The target is the antibiotic biosynthesis monooxygenase from Rhodococcus.

Target sequence: MKYIRLNGRMTFEPKHFEEVAKICHINAEDARQHPGLLEYSFWANAAKDTIYIHEHYADNDALINHLNNMNSGAVTRLLELVTLGTMECAAEDCPETRAALEAFGSPVNYYTPLARR

Starting nanobody binder, numbered sequentially: EVQLVESGGGLVQPGGSLRLSCAASGFTDDGGFMYWVRQAPGKGLEWVSEINLVYGTTKYPQSVRGRFTISRDNAKNTLYLQMNSLRPEDTAVYYCAKTVWLYDSGGDPVLRAVRGQGTLVTVSS

The predicted pose of the binder on its target:
Amino acid sequence: MKYIRLNGRMTFEPKHFEEVAKICHINAEDARQHPGLLEYSFWANAAKDTIYIHEHYADNDALINHLNNMNSGAVTRLLELVTLGTMECAAEDCPETRAALEAFGSPVNYYTPLARR
Amino acid sequence: EVQLVESGGGLVQPGGSLRLSCAASGFTDDGGFMYWVRQAPGKGLEWVSEINLVYGTTKYPQSVRGRFTISRDNAKNTLYLQMNSLRPEDTAVYYCAKTVWLYDSGGDPVLRAVRGQGTLVTVSS
């Protein structure tokens, strides 16, 4: 049982909010087809210049499948409009998870379990 | 400073072939993806190929699958797009793009995509 949580933040100029939001909706809808993806959600701030990202995967295979099946056109356009901050990864230590995220190329900070209820 | 410079565009007849090149420089990290995207006159950007820089795996949309091939020469730090069986609807400005690590004003690493200036491909009799 290897739950993986990723949290991230995108920043962008408010004039781009409408296009960024449309891409987020496309990505969220496409992700409904990705097995083992337990949460994939986007949260806007009041100023509409920042979107917080929550991702929760059942295991490493779910993460790899999501990364492999992302819409490359949507992702490419998104990264032209936004600055994607370092992702925060909370997971059991897993070389395969690290390798998958490194191959994707996002900067990532890794955290392992300390205490859970 | 990340720089991407495309070349190899030109006029070609339907059914012909072209090879585009993208000279890449200014990276400190070799992870992530490189892409070819295109913009036909009066249209939005369309993604046409992707290569993962770690695994070398490639992806293509259905519109070009079997006709276009993305490849990379690591020794020359050059990305290629081989385009075969060209059609008039392939007429576009073609851009090379890369995901890059940058640092924000606080010194934290962030991810963006950068794009070159483009090279024009015209497929016409």
């Amino acid at each position: 049982m290897k739950y993986i949580r990723l949290n991230g933040r995108m920043t962008f100029e408010p004039k781009h909010f409408e296009e960024v939001a449309k891409i987020c909706h496309i990505n969220a809808e496409d992700a409904r087809q990705h097995p083992g993806l337990l949460e994939y959600s986007f949260w806007a701030n009041a100023a509409k210049d920042t979107i917080y990202i929550h991702e929760h995967y059942a295991d490493n295979d779910a993460l790899i499948n999501h990364l492999n099946n992302m819409n490359s056109g949507a992702v490419t356009r998104l990264l032209e409009l936004v600055t994607l901050g370092t992702m925060e990864c909370a997971a059991e230590d897993c070389p395969e998870t690290r390798a998958a995220l490194e191959a994707f190329g996002s900067p990532v900070n890794y955290y392992t379990p300390l205490a859970r209820r | 400073e990340v720089q991407l410079v495309e070349s190899g565009g030109g006029l070609v007849q339907p059914g012909g072939s072209l090879r585009l090149s993208c000279a890449a420089s200014g990276f400190t990290d070799d992870g992530g993806f490189m892409y070819w995207v295109r913009q036909a006159p009066g249209k939005g950007l369309e993604w046409v190929s992707e290569i993962n820089l770690v695994y070398g795996t490639t992806k293509y949309p259905q519109s070009v699958r079997g006709r276009f091939t993305i490849s990379r020469d690591n020794a020359k730090n050059t990305l290629y797009l081989q385009m075969n069986s060209l059609r008039p609807e392939d007429t576009a400005v073609y851009y090379c793009a890369k995901t890059v690590w940058l640092y924000d004003s606080g010194g934290d690493p962030v991810l963006r995509a950068v794009r070159g200036q483009g090279t024009l491909v015209t497929v016409s009799s």

Every structure and effect on binding described here comes from computation, not experiment.

## Variant 1

What would you expect R112E to do to binding?

Prediction: A large decline. The binder's CDR3 residue Arg112 hydrogen-bonds to the backbone of target Glu80 and rests against Thr83. The variant has no reliable bound pose, perhaps because the new carboxylate repels Glu80. The starting design remains the incumbent.

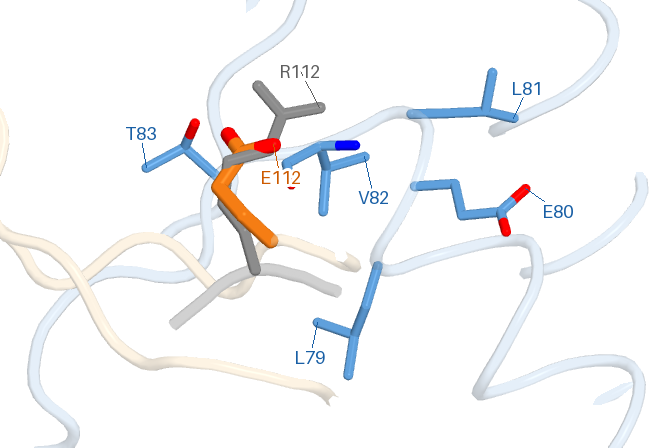
R112E overlaid on the earlier pose, with the old side chain gray, the new one orange and target residues Leu79 to Thr83 blue. In every panel, a dashed line is a polar contact in that particular model; only those that persist from model to model count as bonds in the text.

## Variant 2

Is F33P+T99D likely to harm binding?

Prediction: Yes, severely. Binder Phe33 lies against target Phe104, while binder Thr99 grazes target Leu79. The variant cannot be placed with confidence. Losing an aromatic contact or bringing charge near leucine could each be responsible.

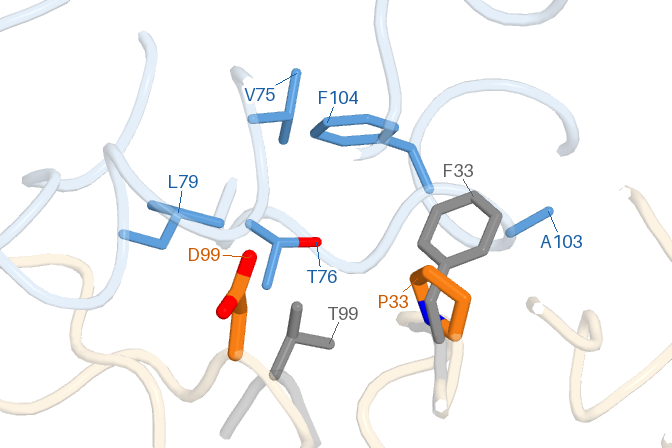
F33P+T99D overlaid on the earlier pose, near target Thr76, Leu79 and Phe104.

## Variant 3

Is K59L+L111A a poorer binder than the incumbent?

Prediction: Yes, far poorer. Binder Lys59 hydrogen-bonds to target Ser72 and the Met70 backbone. Binder Leu111 nestles against target Leu79 and Leu84, pairing backbones with the latter. No dependable pose emerges, plausibly because leucine lacks lysine's amine and alanine covers little hydrophobic surface.

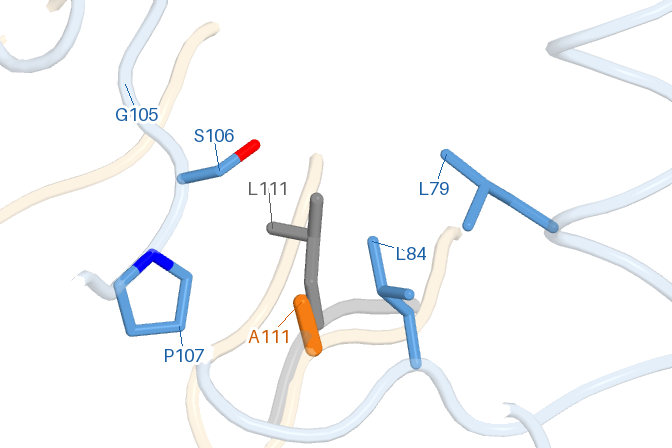
L111A beside target Leu79, Leu84 and Gly105 to Pro107.

## Variant 4

What does K59Y do to binding?

Prediction: It weakens it. In CDR2, Tyr59 only brushes target Asn68, giving up lysine's hydrogen bonds to Met70 and Ser72. Binder Trp47 also loses contact with target Gly73. New packing by binder Asn52 and Leu111 apparently fails to compensate.

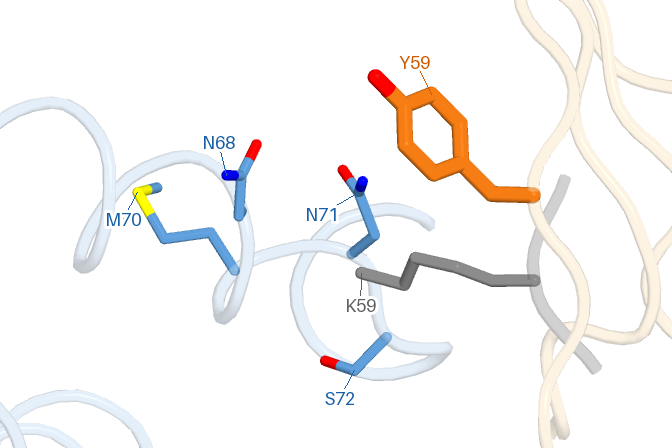
K59Y beside target Asn68, Met70 and Ser72.

## Variant 5

Imagine the incumbent with only P109N changed. How would its affinity compare?

Prediction: It would be lower. Asn109 keeps proline's backbone hydrogen bond to target Thr86 and its packing with Pro107, but binder Arg112 loses its bond to the target Glu80 backbone. Proline's rigidity may help hold CDR3 in shape.

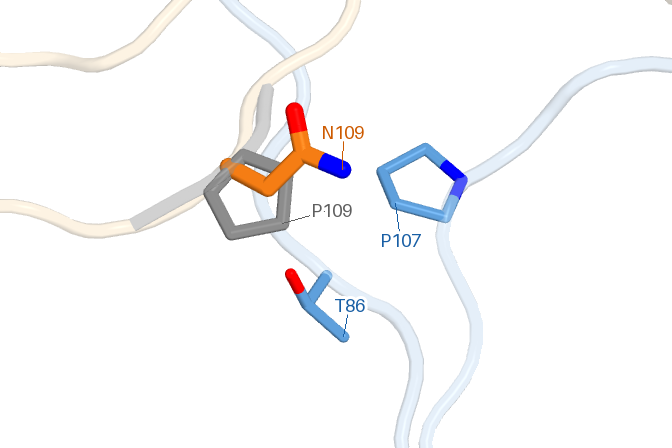
P109N beside target Thr86 and Pro107.

## Variant 6

Is binding impaired by Y55V+V110D?

Prediction: Yes, greatly. Binder Tyr55 contacts target Ala103, and binder Val110 sits against target Thr83 and Gly85. The variant's placement is uncertain. Partly burying aspartate could be costly, though the smaller side chain at 55 may contribute.

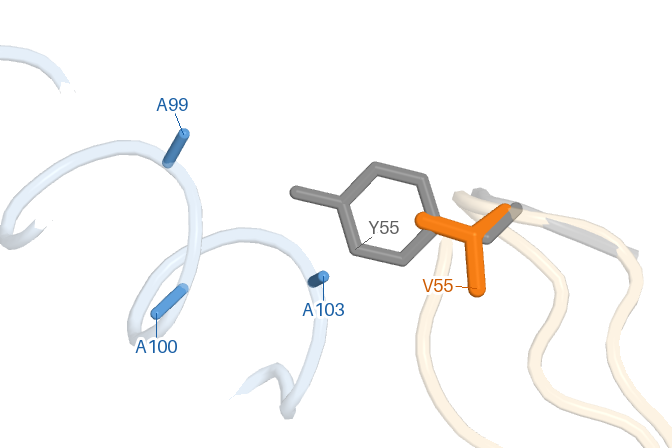
Y55V overlaid on the earlier pose, near target Ala99, Ala100 and Ala103.

## Variant 7

If you tried V54F+R112H, what outcome would you anticipate?

Prediction: A steep decline in binding. Binder Val54 touches target Ala103, where phenylalanine may be too bulky, and histidine may fall short of the target Glu80 backbone that Arg112 reaches. Without a trustworthy pose, both explanations are tentative.

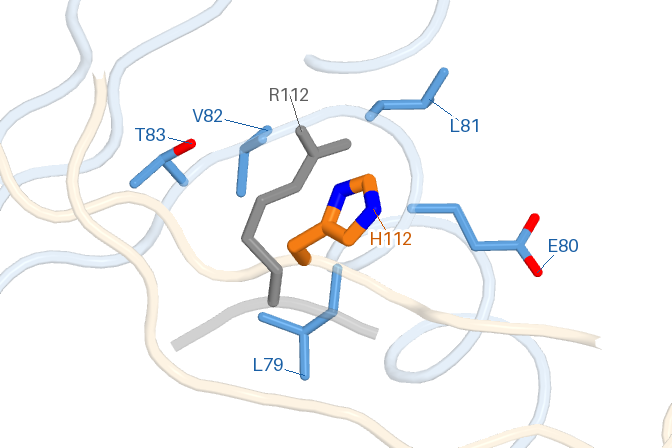
R112H overlaid on the earlier pose, near target Leu79 to Thr83.

## Variant 8

Is G32V+L111Y likely to be harmful?

Prediction: No, it likely benefits binding, and this variant becomes the incumbent. Tyr111 retains leucine's contacts with target Leu79 and Leu84, extends across Phe104 to Pro107, and hydrogen-bonds to the Phe104 backbone. A hydroxyl-tipped ring seems well suited to bridging these two stretches.

In CDR1, Val32 presses against target Phe104 and Gly105, which glycine only skims. Meanwhile, binder Lys59 loses both hydrogen bonds, and binder Arg112 stops packing against target Thr83. This comparison alone cannot divide the credit between the mutations.

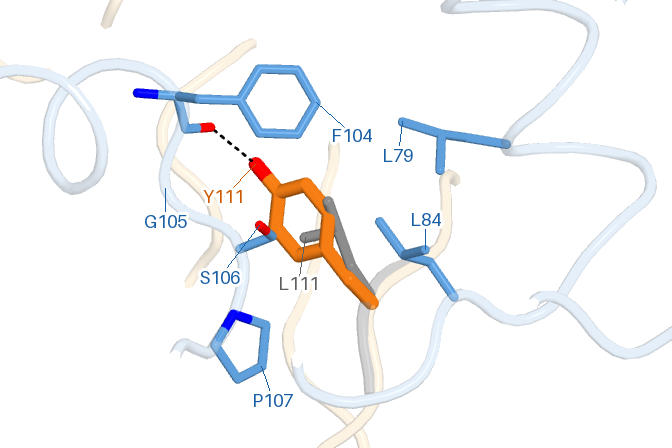
L111Y beside target Leu79, Leu84 and Phe104 to Pro107.

## Variant 9

Does R112G+A113N bind more poorly than the incumbent?

Prediction: Yes, much more poorly. In the incumbent, Arg112 hydrogen-bonds to target Thr83 and the Glu80 backbone. Binder Ala113 fits against target Leu79 and Glu80, pairing backbones with Leu79. The variant finds no convincing pose: glycine may loosen the loop, and asparagine may crowd this close approach.

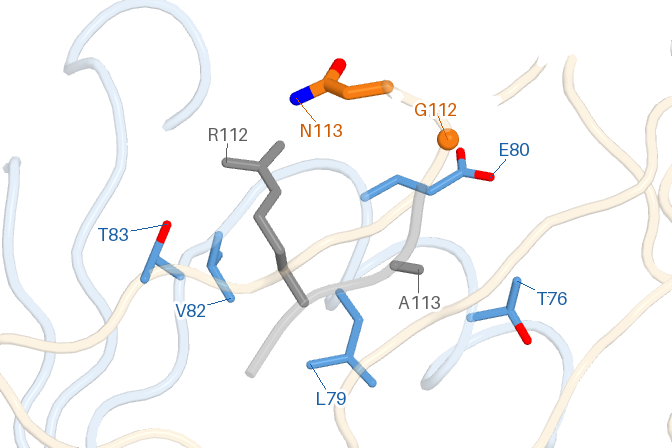
R112G+A113N overlaid on the earlier pose, near target Leu79, Glu80 and Thr83.

## Variant 10

What effect does Y55L+W101I have on binding?

Prediction: It strengthens it, and both mutations carry forward. Leu55 preserves the contact with target Ala103. Ile101 still meets target Pro107 but gives up tryptophan's packing with Ser106 and hydrogen bond to the Gly105 backbone. Elsewhere, binder Tyr35 gains a hydrogen bond to target Glu80, and binder Val54 settles against target Ala103. The smaller side chains may let the binder seat better.

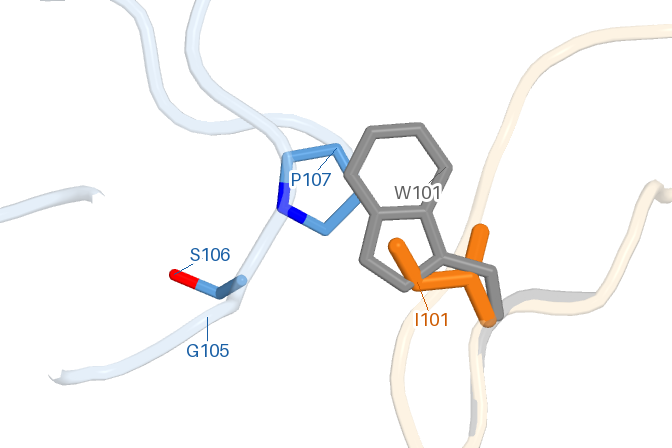
W101I beside target Gly105, Ser106 and Pro107.

## Variant 11

Suppose the incumbent acquires E50Q+I101M. How does its affinity compare?

Prediction: It is far lower. Gln50 still hydrogen-bonds to target Ser72, and Met101 still touches target Pro107. Only binder Val54's packing against target Ala103 disappears, so the contacts do not explain a drop this large.

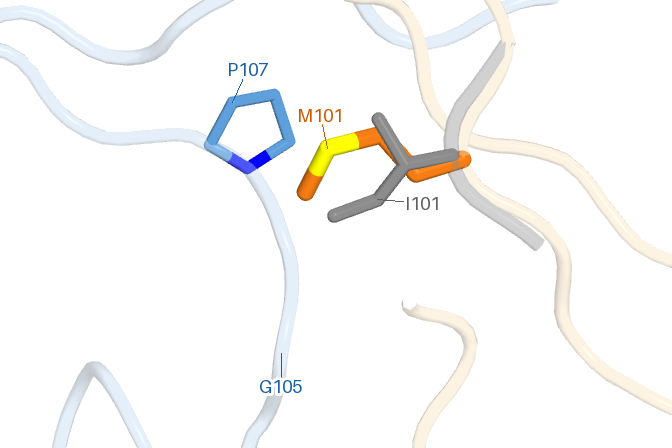
I101M beside target Gly105 and Pro107.

## Variant 12

Does V32G impair binding?

Prediction: No, it enhances it, making this variant the incumbent. Val32 leans on target Ala103, Phe104 and Gly105, whereas the restored glycine hardly reaches them. Lost packing does not explain the gain; CDR1 may prefer glycine's backbone freedom. The result also points to Tyr111 as the helpful mutation in variant 8.

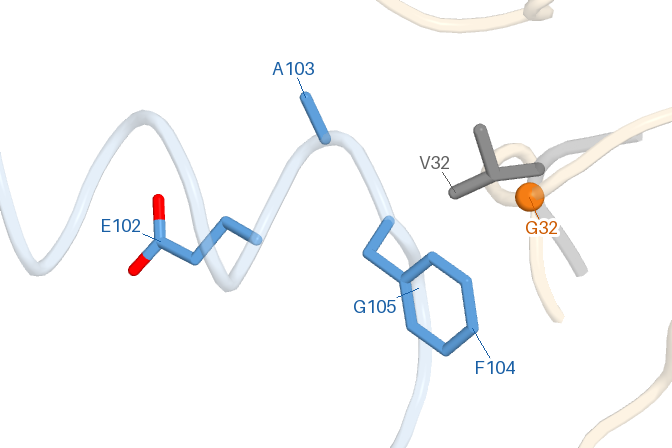
V32G beside target Glu102 to Gly105.

## Variant 13

What outcome would you anticipate from N52R+L55N?

Prediction: Essentially no change in binding, so the incumbent stays. Arg52 loses asparagine's hydrogen bond to the target Ala103 backbone and merely grazes Leu67 and Ala103. Binder Asn55 makes no lasting contact, whereas leucine touches target Ala103. These CDR2 contacts appear dispensable.

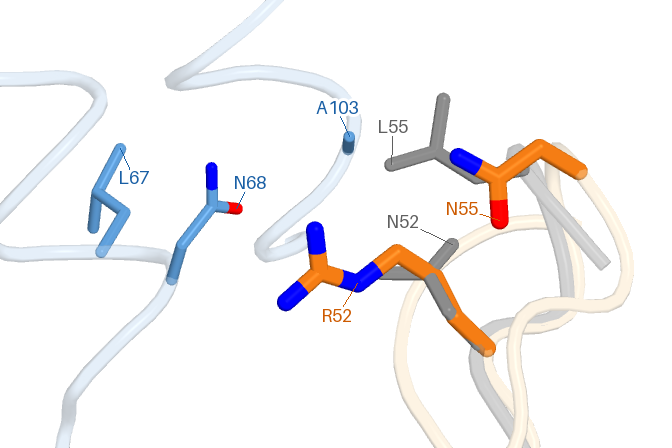
N52R+L55N beside target Leu67, Asn68 and Ala103.

## Variant 14

Is F33L+Y111R likely to hurt binding?

Prediction: Yes, it likely does. Leu33 loses phenylalanine's contact with target Phe104. Binder Arg111 keeps tyrosine's hydrogen bonds and adds one to target Ser106, but no longer packs against Phe104, Ser106 or Pro107. Aromatic packing seems worth more here than an extra polar bond, although either mutation could cause the decline.

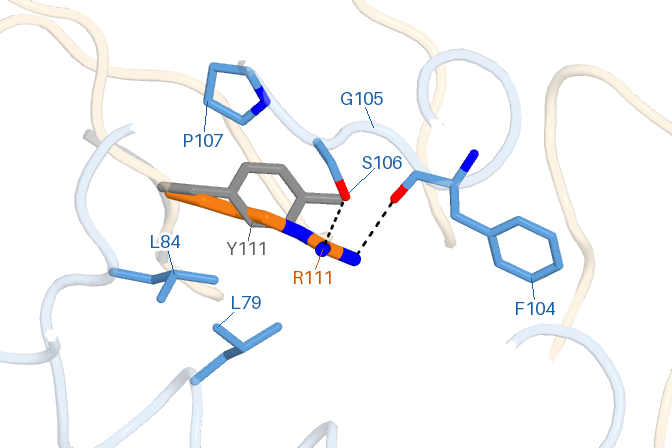
Y111R beside target Leu79, Leu84 and Phe104 to Pro107.

## Variant 15

Is A97Y+R112G a weaker binder than the incumbent?

Prediction: Yes, it is weaker. Tyr97 packs against and hydrogen-bonds to target Glu80, which alanine scarcely reaches. However, binder Tyr35 and Ala113 lose their contacts with Glu80, and Ala113 loses its backbone bond to target Leu79. Binder Arg112 makes only glancing contacts in the incumbent, and glycine keeps just the one with Leu79. The new ring may displace its neighbors, or glycine may slacken CDR3.

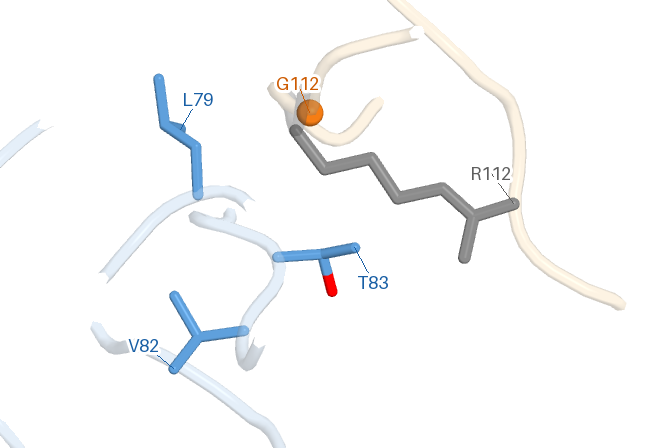
R112G beside target Leu79, Val82 and Thr83.

## What the target wants

The best design is variant 12, which carries Y55L+W101I+L111Y and is predicted to bind far better than the start, with a confidently modelled interface.

Final sequence: EVQLVESGGGLVQPGGSLRLSCAASGFTDDGGFMYWVRQAPGKGLEWVSEINLVLGTTKYPQSVRGRFTISRDNAKNTLYLQMNSLRPEDTAVYYCAKTVILYDSGGDPVYRAVRGQGTLVTVSS

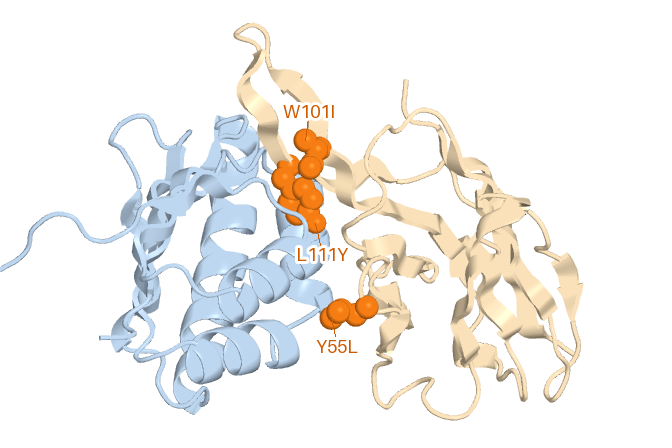
The final complex, with the target pale blue, the binder pale orange and the side chains of Y55L+W101I+L111Y as orange spheres.

The predictions favor an interface centered on the binder's CDR3. Tyr111 bridges the target's Leu79 and Leu84 to its Phe104 to Pro107 stretch, while the backbones of binder residues 109, 111 and 113 hydrogen-bond to target Thr86, Leu84 and Leu79, respectively. Single mutations support rigid proline at binder position 109, glycine over valine at 32, and lysine over tyrosine at 59.

Paired mutations suggest, less firmly, that the binder does best with aromatic Phe33, acidic Glu50, compact hydrophobic Ile101 and Val110, and small Ala113. Positions 52 and 55 appear tolerant. The predictions argue against negative charge at 112 and possibly at 99 and 110, and against adding bulk merely to gain contacts, especially where it may disturb CDR3's backbone pairing with the target.